A nanobody against a bacterial catechol 2,3-dioxygenase-like protein

An arginine on one of the target's loops offers a binder both a positive charge and a long stem to lie against. The target is a bacterial enzyme of the catechol 2,3-dioxygenase-like lactoylglutathione lyase family, and the binder is a nanobody. All structures and binding effects described here come from prediction rather than measurement.

Target sequence: MSQSLFLVTLLVDDYDRAKAFYCGALGFDCLQDEVQPEGKRWVVVKPKGGDGAAFLLAKAVNETQKAAIGNQTGGRVGFFLKTDDFARDHAAMLARGVRFLEQPRHEVYGTVAVFSDPYGNTFDLIRHAAPTAS

Starting nanobody: QVQLQESGGGLVQPGGSLRLSCAASGSSFSNYRLGWYRQDPGKGRELVALITPFGFANYAGSVKGRFTISRDNAKNTVYLEMSSLKPEDTAVYYCNAIRHRSFRDPLEFWGQGTQVTVSS

The predicted pose of the binder on its target:
């Protein structure tokens, strides 16, 4: 059996501003950036090295979509970015200007800190704890 | 406990201006998403404006170009500058603050509301 979520839509106000954050500050790969009719673009960005979903950066075009920028989840943390080395990636993200909304926490499930993109979309940066032998 | 106190509401003529303020006590709101909502008589509460910790502002279509949300983290305060006011803007305006949390519902705080009335 083989299914996966491969794209998640992220509403943005401008493709290039969003790319600057996701590819520049977060270090994601820009897998596609293709011109579409009527000034639209097909822009896909993905975290390096993983098998998870990519983001489709979608420019908001009506008032409903514009009002949803940064508010797609109504205030819940919407995305979870796994890392294989929390200290390395947290430090690199801070150095690139990523805004973390808390100091790192060490929970039973792992090391985690919430960060935000410029629109207010919130992410966990998370390194899962090794399974506990019991 | 976090508490929110709104001020600046009142009666104003059409075309007039008001500035709403919402001051927080109990903790810093620098990493909170802040917002203004309003409740029209006989209707549900609706979003007016949001501002993120990073300063990105988002507006309901009905107020875009007339209202400006801003925040002053040093004063722990969020503002709503309202201009070109219309009778349709008459409502109770509520301040809202949200702190995002991993794997849990966000922490959410509301003020008690301040009345804005636009009439001649």
């Amino acid at each position: 059996m083989s299914q996966s979520l491969f794209l998640v839509t992220l509403l943005v106000d401008d493709y290039d501003r969003a790319k600057a954050f996701y590819c520049g500050a977060l270090g994601f790969d820009c897998l596609q950036d293709e011109v579409q009719p009527e000034g639209k673009r097909w822009v896909v960005v993905k975290p390096k090295g993983g098998d998870g979903a990519a983001f489709l950066l979608a420019k908001a075009v009506n008032e409903t979509q514009k009002a949803a920028i940064g508010n797609q989840t109504g205030g819940r943390v919407g995305f979870f970015l796994k890392t294989d080395d929390f200290a390395r990636d947290h430090a690199a993200m801070l150095a690139r200007g990523v805004r973390f909304l808390e100091q790192p926490r060490h929970e039973v499930y792992g090391t985690v800190a919430v960060f935000s993109d410029p629109y207010g979309n919130t992410f966990d940066l998370i390194r899962h704890a090794a399974p506990t032998a019991s | 406990q976090v508490q929110l106190q709104e001020s600046g509401g009142g009666l104003v003529q059409p075309g007039g201006s008001l500035r709403l303020s919402c001051a927080a006590s109990g903790s810093s709101f620098s990493n909170y998403r802040l917002g203004w909502y309003r409740q029209d008589p006989g209707k549900g509460r609706e979003l007016v404006a949001l501002i993120t910790p990073f300063g990105f502002a988002n507006y309901a279509g009905s107020v875009k170009g007339r209202f400006t949300i801003s925040r002053d983290n040093a004063k722990n305060t969020v503002y709503l500058e309202m201009s070109s006011l219309k009778p349709e803007d008459t409502a109770v305006y509520y301040c809202n603050a949200i702190r995002h949390r991993s794997f849990r519902d966000p922490l959410e705080f509301w003020g008690q509301g301040t009345q804005v009335t636009v009439s001649s």

Residues are numbered sequentially along each chain, without an antibody numbering scheme. The arginine is target Arg99, which the binder's CDR1 and CDR2 loops approach together, while CDR3 reaches toward target Arg76, Phe80 and Tyr109. Each candidate is built on the best design so far, the incumbent, and compared with it.

The first candidate has glutamine in place of Pro53 and aspartate in place of Phe54, both in CDR2, and it ranks higher. Gln53 rests against target Arg99 and Leu101, as proline does. Asp54 gives up the phenyl ring's contact with target Pro118 but forms a salt bridge with Arg99. That charge pairing plausibly outweighs the hydrogen bonds lost at binder Ser30 and Asn58, although neither mutation is tested alone. Both enter the incumbent.

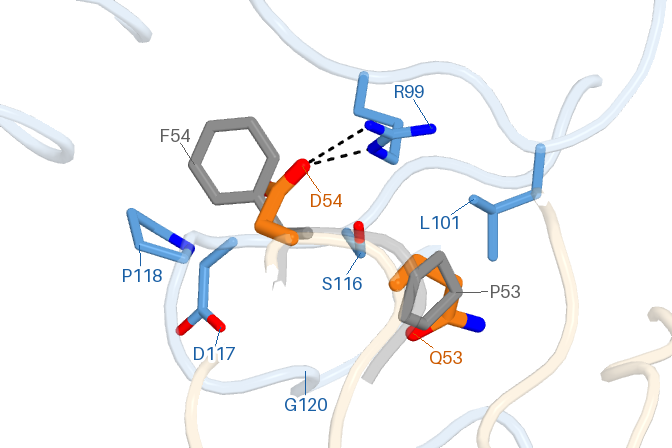
Gln53 and Asp54 near target Arg99, Leu101 and Pro118, with old side chains in gray, new ones in orange and target residues in blue. Each close-up shows one of several predicted models, with close polar atoms joined by dashes; only those that persist from model to model count as bonds in the text.

Isoleucine in place of Asn58, in CDR2, is expected to reduce affinity. The asparagine hydrogen-bonds to the backbone of target Ile69, which a hydrocarbon side chain cannot do. The candidate has no reliable modelled position on the target, so what isoleucine offers in exchange is unknown.

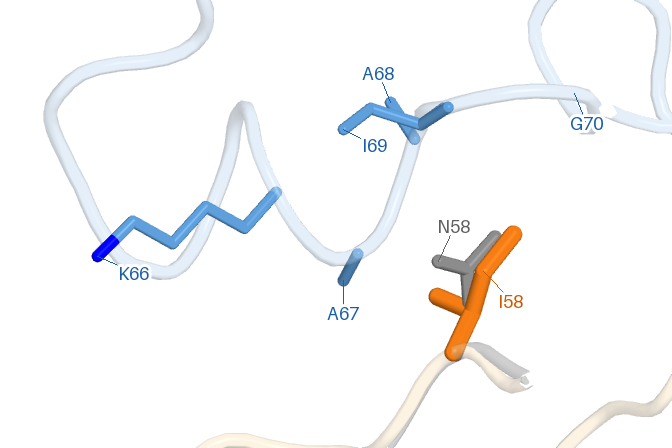
Isoleucine in place of Asn58, laid onto the incumbent's pose beside target Lys66, Ala67 and Ile69.

With tyrosine in place of both Arg33 in CDR1 and Thr52 in CDR2, the nanobody ranks far lower. In the incumbent, Arg33 hydrogen-bonds to target Asn71, and Thr52 sits against target Tyr119 and Gly120. Two large rings may crowd this region, but the binding arrangement is too uncertain to confirm it.

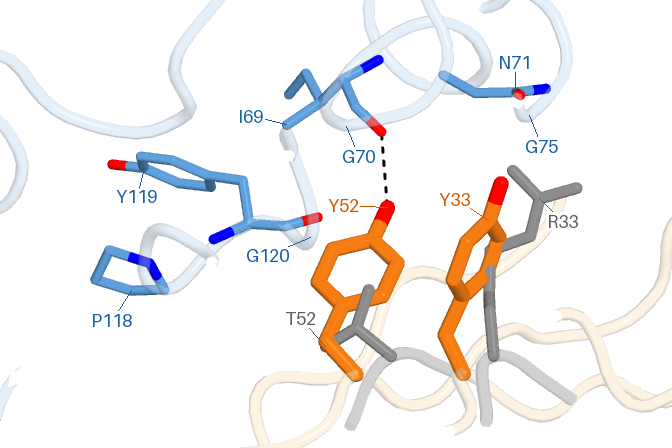
Tyrosines in place of Arg33 and Thr52, near target Asn71, Tyr119 and Gly120.

Histidine in place of Leu50, at the start of CDR2, is predicted to bind more weakly. Both side chains touch target Asn71. Elsewhere, binder Arg33 and His100 gain hydrogen bonds, while binder Phe103 loses touch with target Ile126. These shifts do not clearly explain the result, and Leu50 stays.

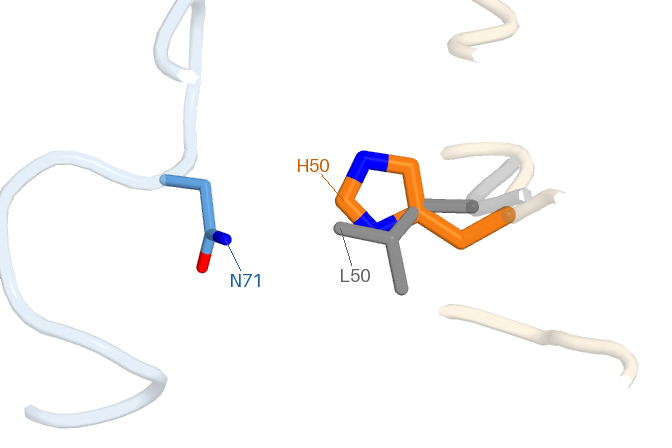
Histidine in place of Leu50, beside target Asn71.

A candidate with valine in place of the binder's own Arg99 and isoleucine in place of Phe103, both in CDR3, ranks lower. The arginine hydrogen-bonds to the backbone of target Leu101, whereas valine makes no lasting contact. Ile103 retains target Tyr109 and makes a backbone hydrogen bond to target Arg76, but misses the ring's other partners, Phe80 and Ile126. Shorter reach at either position could outweigh the new contacts made by binder Arg33, Thr52 and Asp54.

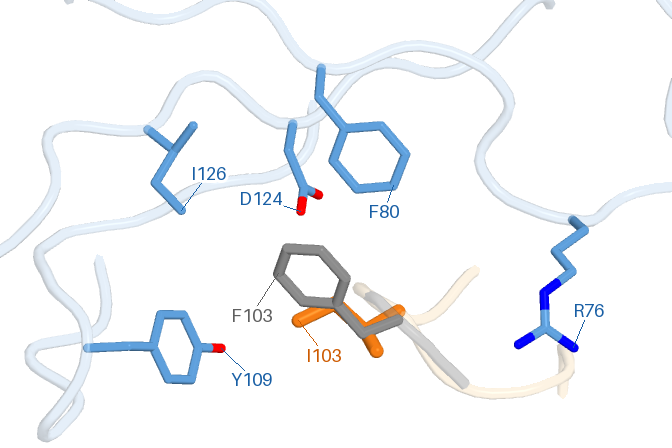
Isoleucine in place of Phe103, among target Arg76, Phe80, Tyr109 and Ile126.

Aspartate in place of Asn31 in CDR1, together with threonine in place of Ser102 in CDR3, is expected to hurt greatly. Asn31 hydrogen-bonds to target Arg99 and lies against target Leu101, and Ser102 hydrogen-bonds to target Arg105 and Asp124. A charge beside leucine or an extra methyl group in a polar niche could be responsible, but the candidate's placement is unresolved.

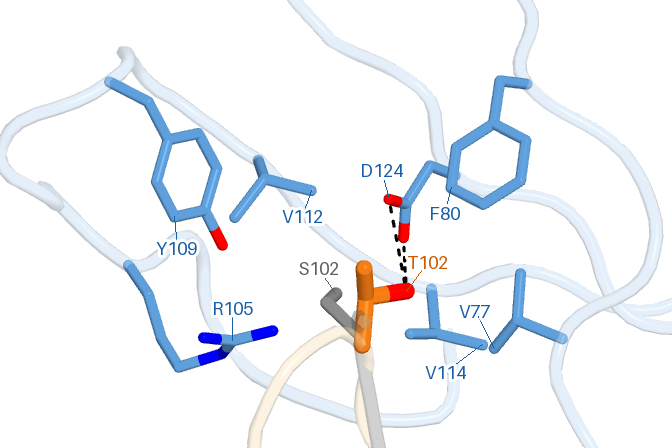
Threonine in place of Ser102, near target Arg105 and Asp124.

Asparagine in place of Arg33 and isoleucine in place of Leu50 give a candidate that ranks far lower. The original residues both meet target Asn71. Asparagine may be too short to keep the hydrogen bond, and isoleucine branches closer to the backbone than leucine. With no dependable model of the complex, both explanations are tentative.

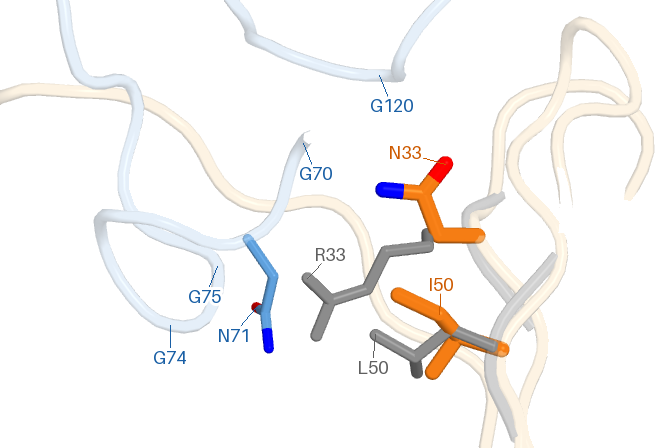
Asparagine in place of Arg33 and isoleucine in place of Leu50, laid onto the incumbent's pose near target Asn71.

When valine takes the place of Gln53 and methionine that of binder Arg99, the nanobody is predicted to bind much more weakly. Its position on the target becomes uncertain. Methionine cannot reproduce the arginine's hydrogen bond to the target Leu101 backbone, and valine has less reach than glutamine toward target Arg99 and Leu101. Either loss may contribute.

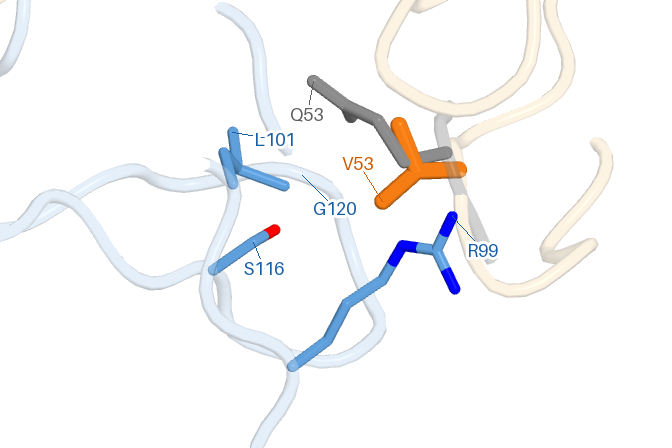
Valine in place of Gln53, near target Arg99 and Leu101.

Arginine in place of Gln53, paired with isoleucine in place of Pro106 in CDR3, ranks far lower. No trustworthy arrangement emerges. The new arginine would bring like charge close to target Arg99, while removing the proline, which lies against target Gly75, could loosen CDR3.

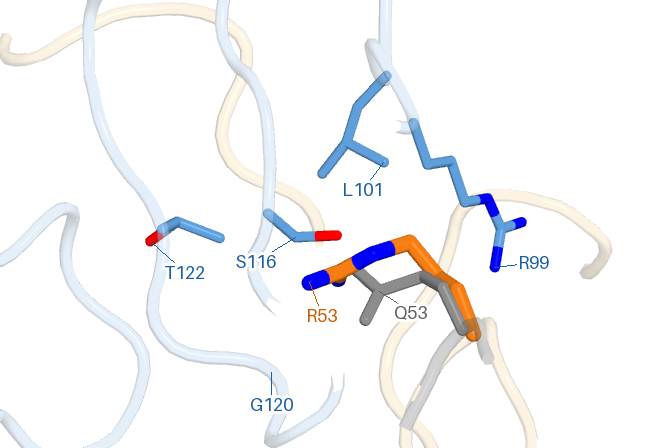
Arginine in place of Gln53, near target Arg99 and Leu101.

Asparagine in place of His100, in CDR3, is expected to reduce affinity. It keeps the histidine's contacts with target Gly75 and Thr122 and adds a hydrogen bond to Thr122. Binder Arg33 also gains hydrogen bonds to the backbone of target Gly70 and Gly120. The contacts thus do not account for the decline, though the larger imidazole ring may simply fill the space better.

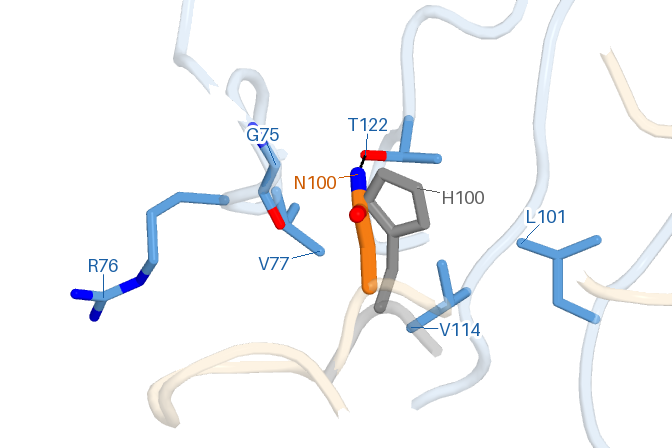
Asparagine in place of His100, near target Gly75 and Thr122.

Histidines in place of both Arg101 and Arg104, in CDR3, are expected to hurt considerably. Arg101 only grazes target Val77, and Arg104 hydrogen-bonds to target Arg76 through its own backbone, so direct contacts say little about why. The arginines may support the loop's shape or charge balance, but the candidate cannot be placed with confidence.

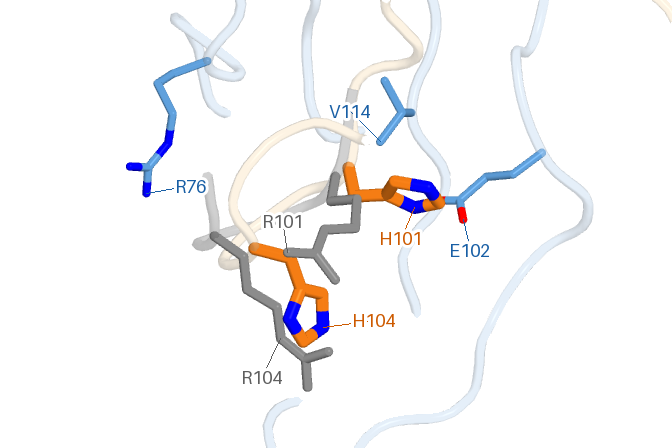
Histidines in place of Arg101 and Arg104, near target Arg76, Glu102 and Val114.

The candidate with tyrosine in place of Gln53 and aspartate in place of Phe56, both in CDR2, ranks far lower. Phe56 rests on target Asp13, Ile69 and Tyr119, so aspartate would remove a broad nonpolar face and put like charge near Asp13. Tyrosine adds bulk beside target Arg99 and Leu101. The modelled complex is unreliable, and the two effects cannot be separated.

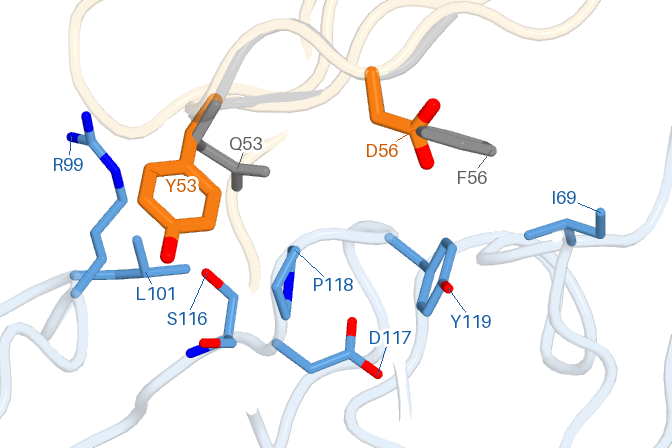
Tyrosine in place of Gln53 and aspartate in place of Phe56, laid onto the incumbent's pose near target Ile69, Arg99, Leu101 and Tyr119.

Arginine in place of Phe56, on its own, is predicted to bind more weakly. Although arginine could in principle pair with target Asp13, no well-defined complex results. The ring's contact with target Ile69 and Tyr119 appears to be worth more than that possible salt bridge.

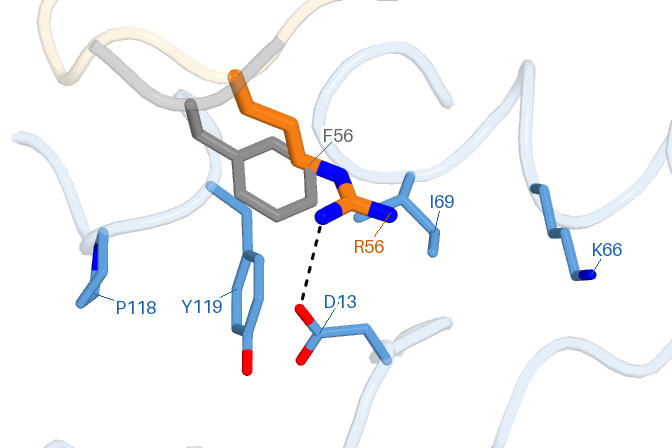
Arginine in place of Phe56, near target Asp13, Ile69 and Tyr119.

Serine in place of Thr52, in CDR2, is expected to enhance affinity greatly. Serine gives up the threonine's contact with target Gly120, stays against Tyr119 and hydrogen-bonds to the backbone of Pro118. Binder Asp54 also comes to rest on Pro118. Removing a methyl group probably lets the hydroxyl and the surrounding loop settle more comfortably on the target, and Ser52 joins the incumbent.

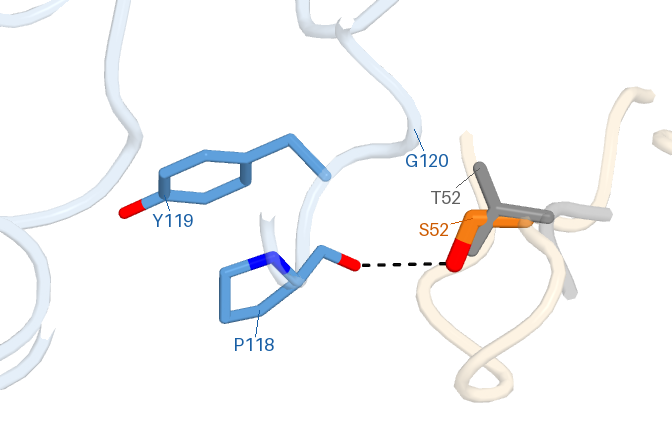
Serine in place of Thr52, beside target Pro118, Tyr119 and Gly120.

With leucine in place of Phe56, the nanobody ranks far lower. Leucine touches target Pro118 and Tyr119 but no longer reaches Asp13 or Ile69, and binder Asn58 loses contact with target Ala67. Nonpolar character alone seems insufficient here. Taken with the arginine result, this suggests that the patch needs the breadth of a flat ring.

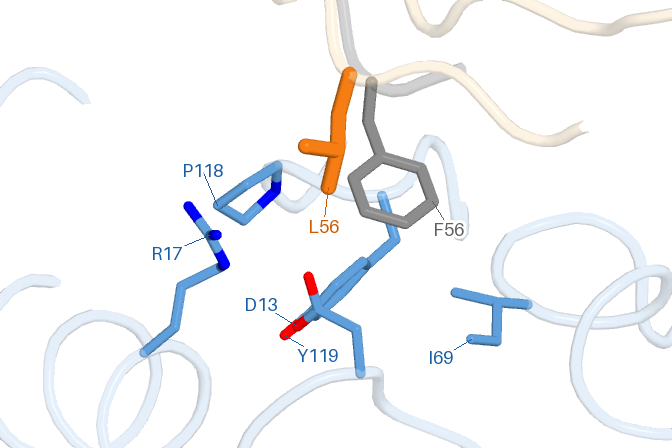
Leucine in place of Phe56, near target Asp13, Ile69, Pro118 and Tyr119.

Glycine in place of Asp105, in CDR3, is predicted to bind far more weakly. The aspartate's salt bridge with target Arg76 dwindles to a glancing contact, and a new hydrogen bond from binder His100 to target Thr122 does not compensate. The lost charge pair is the likeliest cause, perhaps compounded by a more flexible loop.

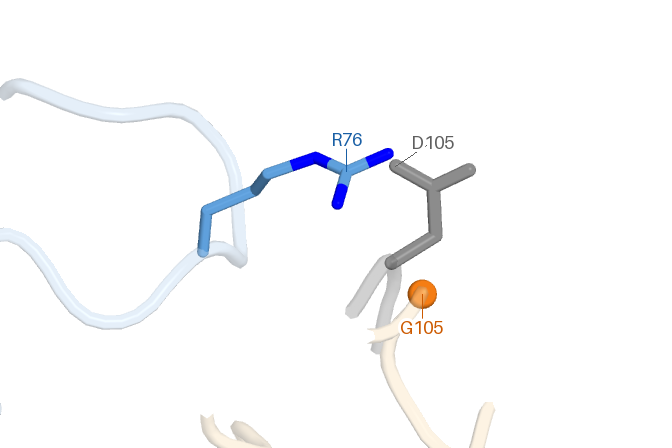
Glycine in place of Asp105, beside target Arg76.

Isoleucine in place of Asn58, now combined with leucine in place of Ile98 in CDR3, ranks higher. Ile58 trades the hydrogen bond to the target Ile69 backbone for nonpolar contact with that residue and stays against Ala67. Leu98 settles on target Gly75, where isoleucine only brushes Gly74 and Gly75. Since Ile58 alone ranks lower in the earlier Thr52 background, the gain may come from Leu98, from a changed setting for Ile58, or from both. Both mutations are carried forward.

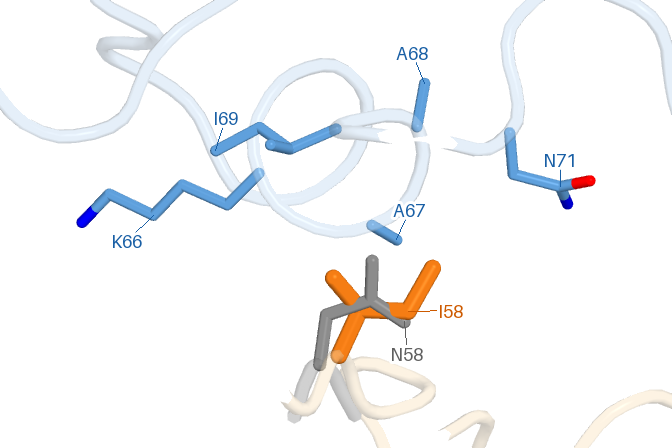
Isoleucine in place of Asn58, beside target Ala67 and Ile69.

Methionine in place of Phe103, in CDR3, ranks about level with the incumbent. It keeps contact with target Phe80 and Tyr109 but not Ile126, and binder Ser102 loses its hydrogen bond to target Arg105. A long, flexible nonpolar side chain can apparently stand in for the ring, but with no advantage Phe103 remains.

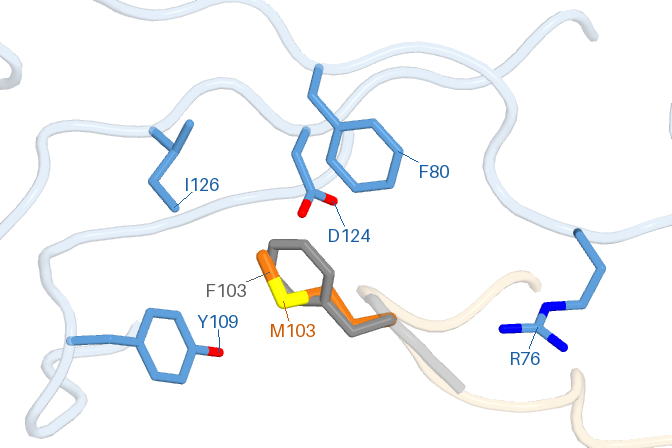
Methionine in place of Phe103, among target Phe80, Tyr109 and Ile126.

The best design overall carries Ser52, Gln53, Asp54, Ile58 and Leu98. It ranks far higher than the starting nanobody, and its interface is modelled with confidence.

Final nanobody: QVQLQESGGGLVQPGGSLRLSCAASGSSFSNYRLGWYRQDPGKGRELVALISQDGFAIYAGSVKGRFTISRDNAKNTVYLEMSSLKPEDTAVYYCNALRHRSFRDPLEFWGQGTQVTVSS

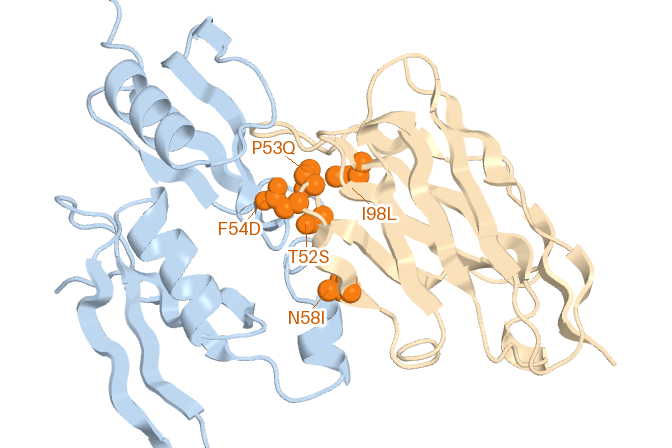
The whole final complex, with the target in pale blue, the binder in pale orange and the side chains that differ from the start as orange spheres.

For this target, the predictions favor acidic side chains opposite two of its arginines: binder Asp105 against Arg76 and, on evidence shared with Gln53, Asp54 against Arg99. They favor a small hydroxyl at binder position 52, beside the target Pro118 backbone, and a phenyl ring at 56, across target Asp13, Ile69 and Tyr119. Binder position 103 accepts phenylalanine or methionine against target Phe80 and Tyr109. Histidine is preferred to asparagine at binder position 100, and leucine to histidine at 50. Ile58 and Leu98 are supported only as a pair.

The predictions argue against removing the charge at binder position 105 or exchanging the ring at 56 for leucine or arginine. Binder Asn31, Arg33, Arg99 and Ser102 supply hydrogen bonds that seem worth keeping, as do Gln53, Arg101, Arg104 and Pro106 in their own roles, though every candidate that replaces one of them also carries a second mutation. Extra hydrogen bonds appear in several lower-ranking candidates, so they are not favored at the expense of a close fit or a salt bridge.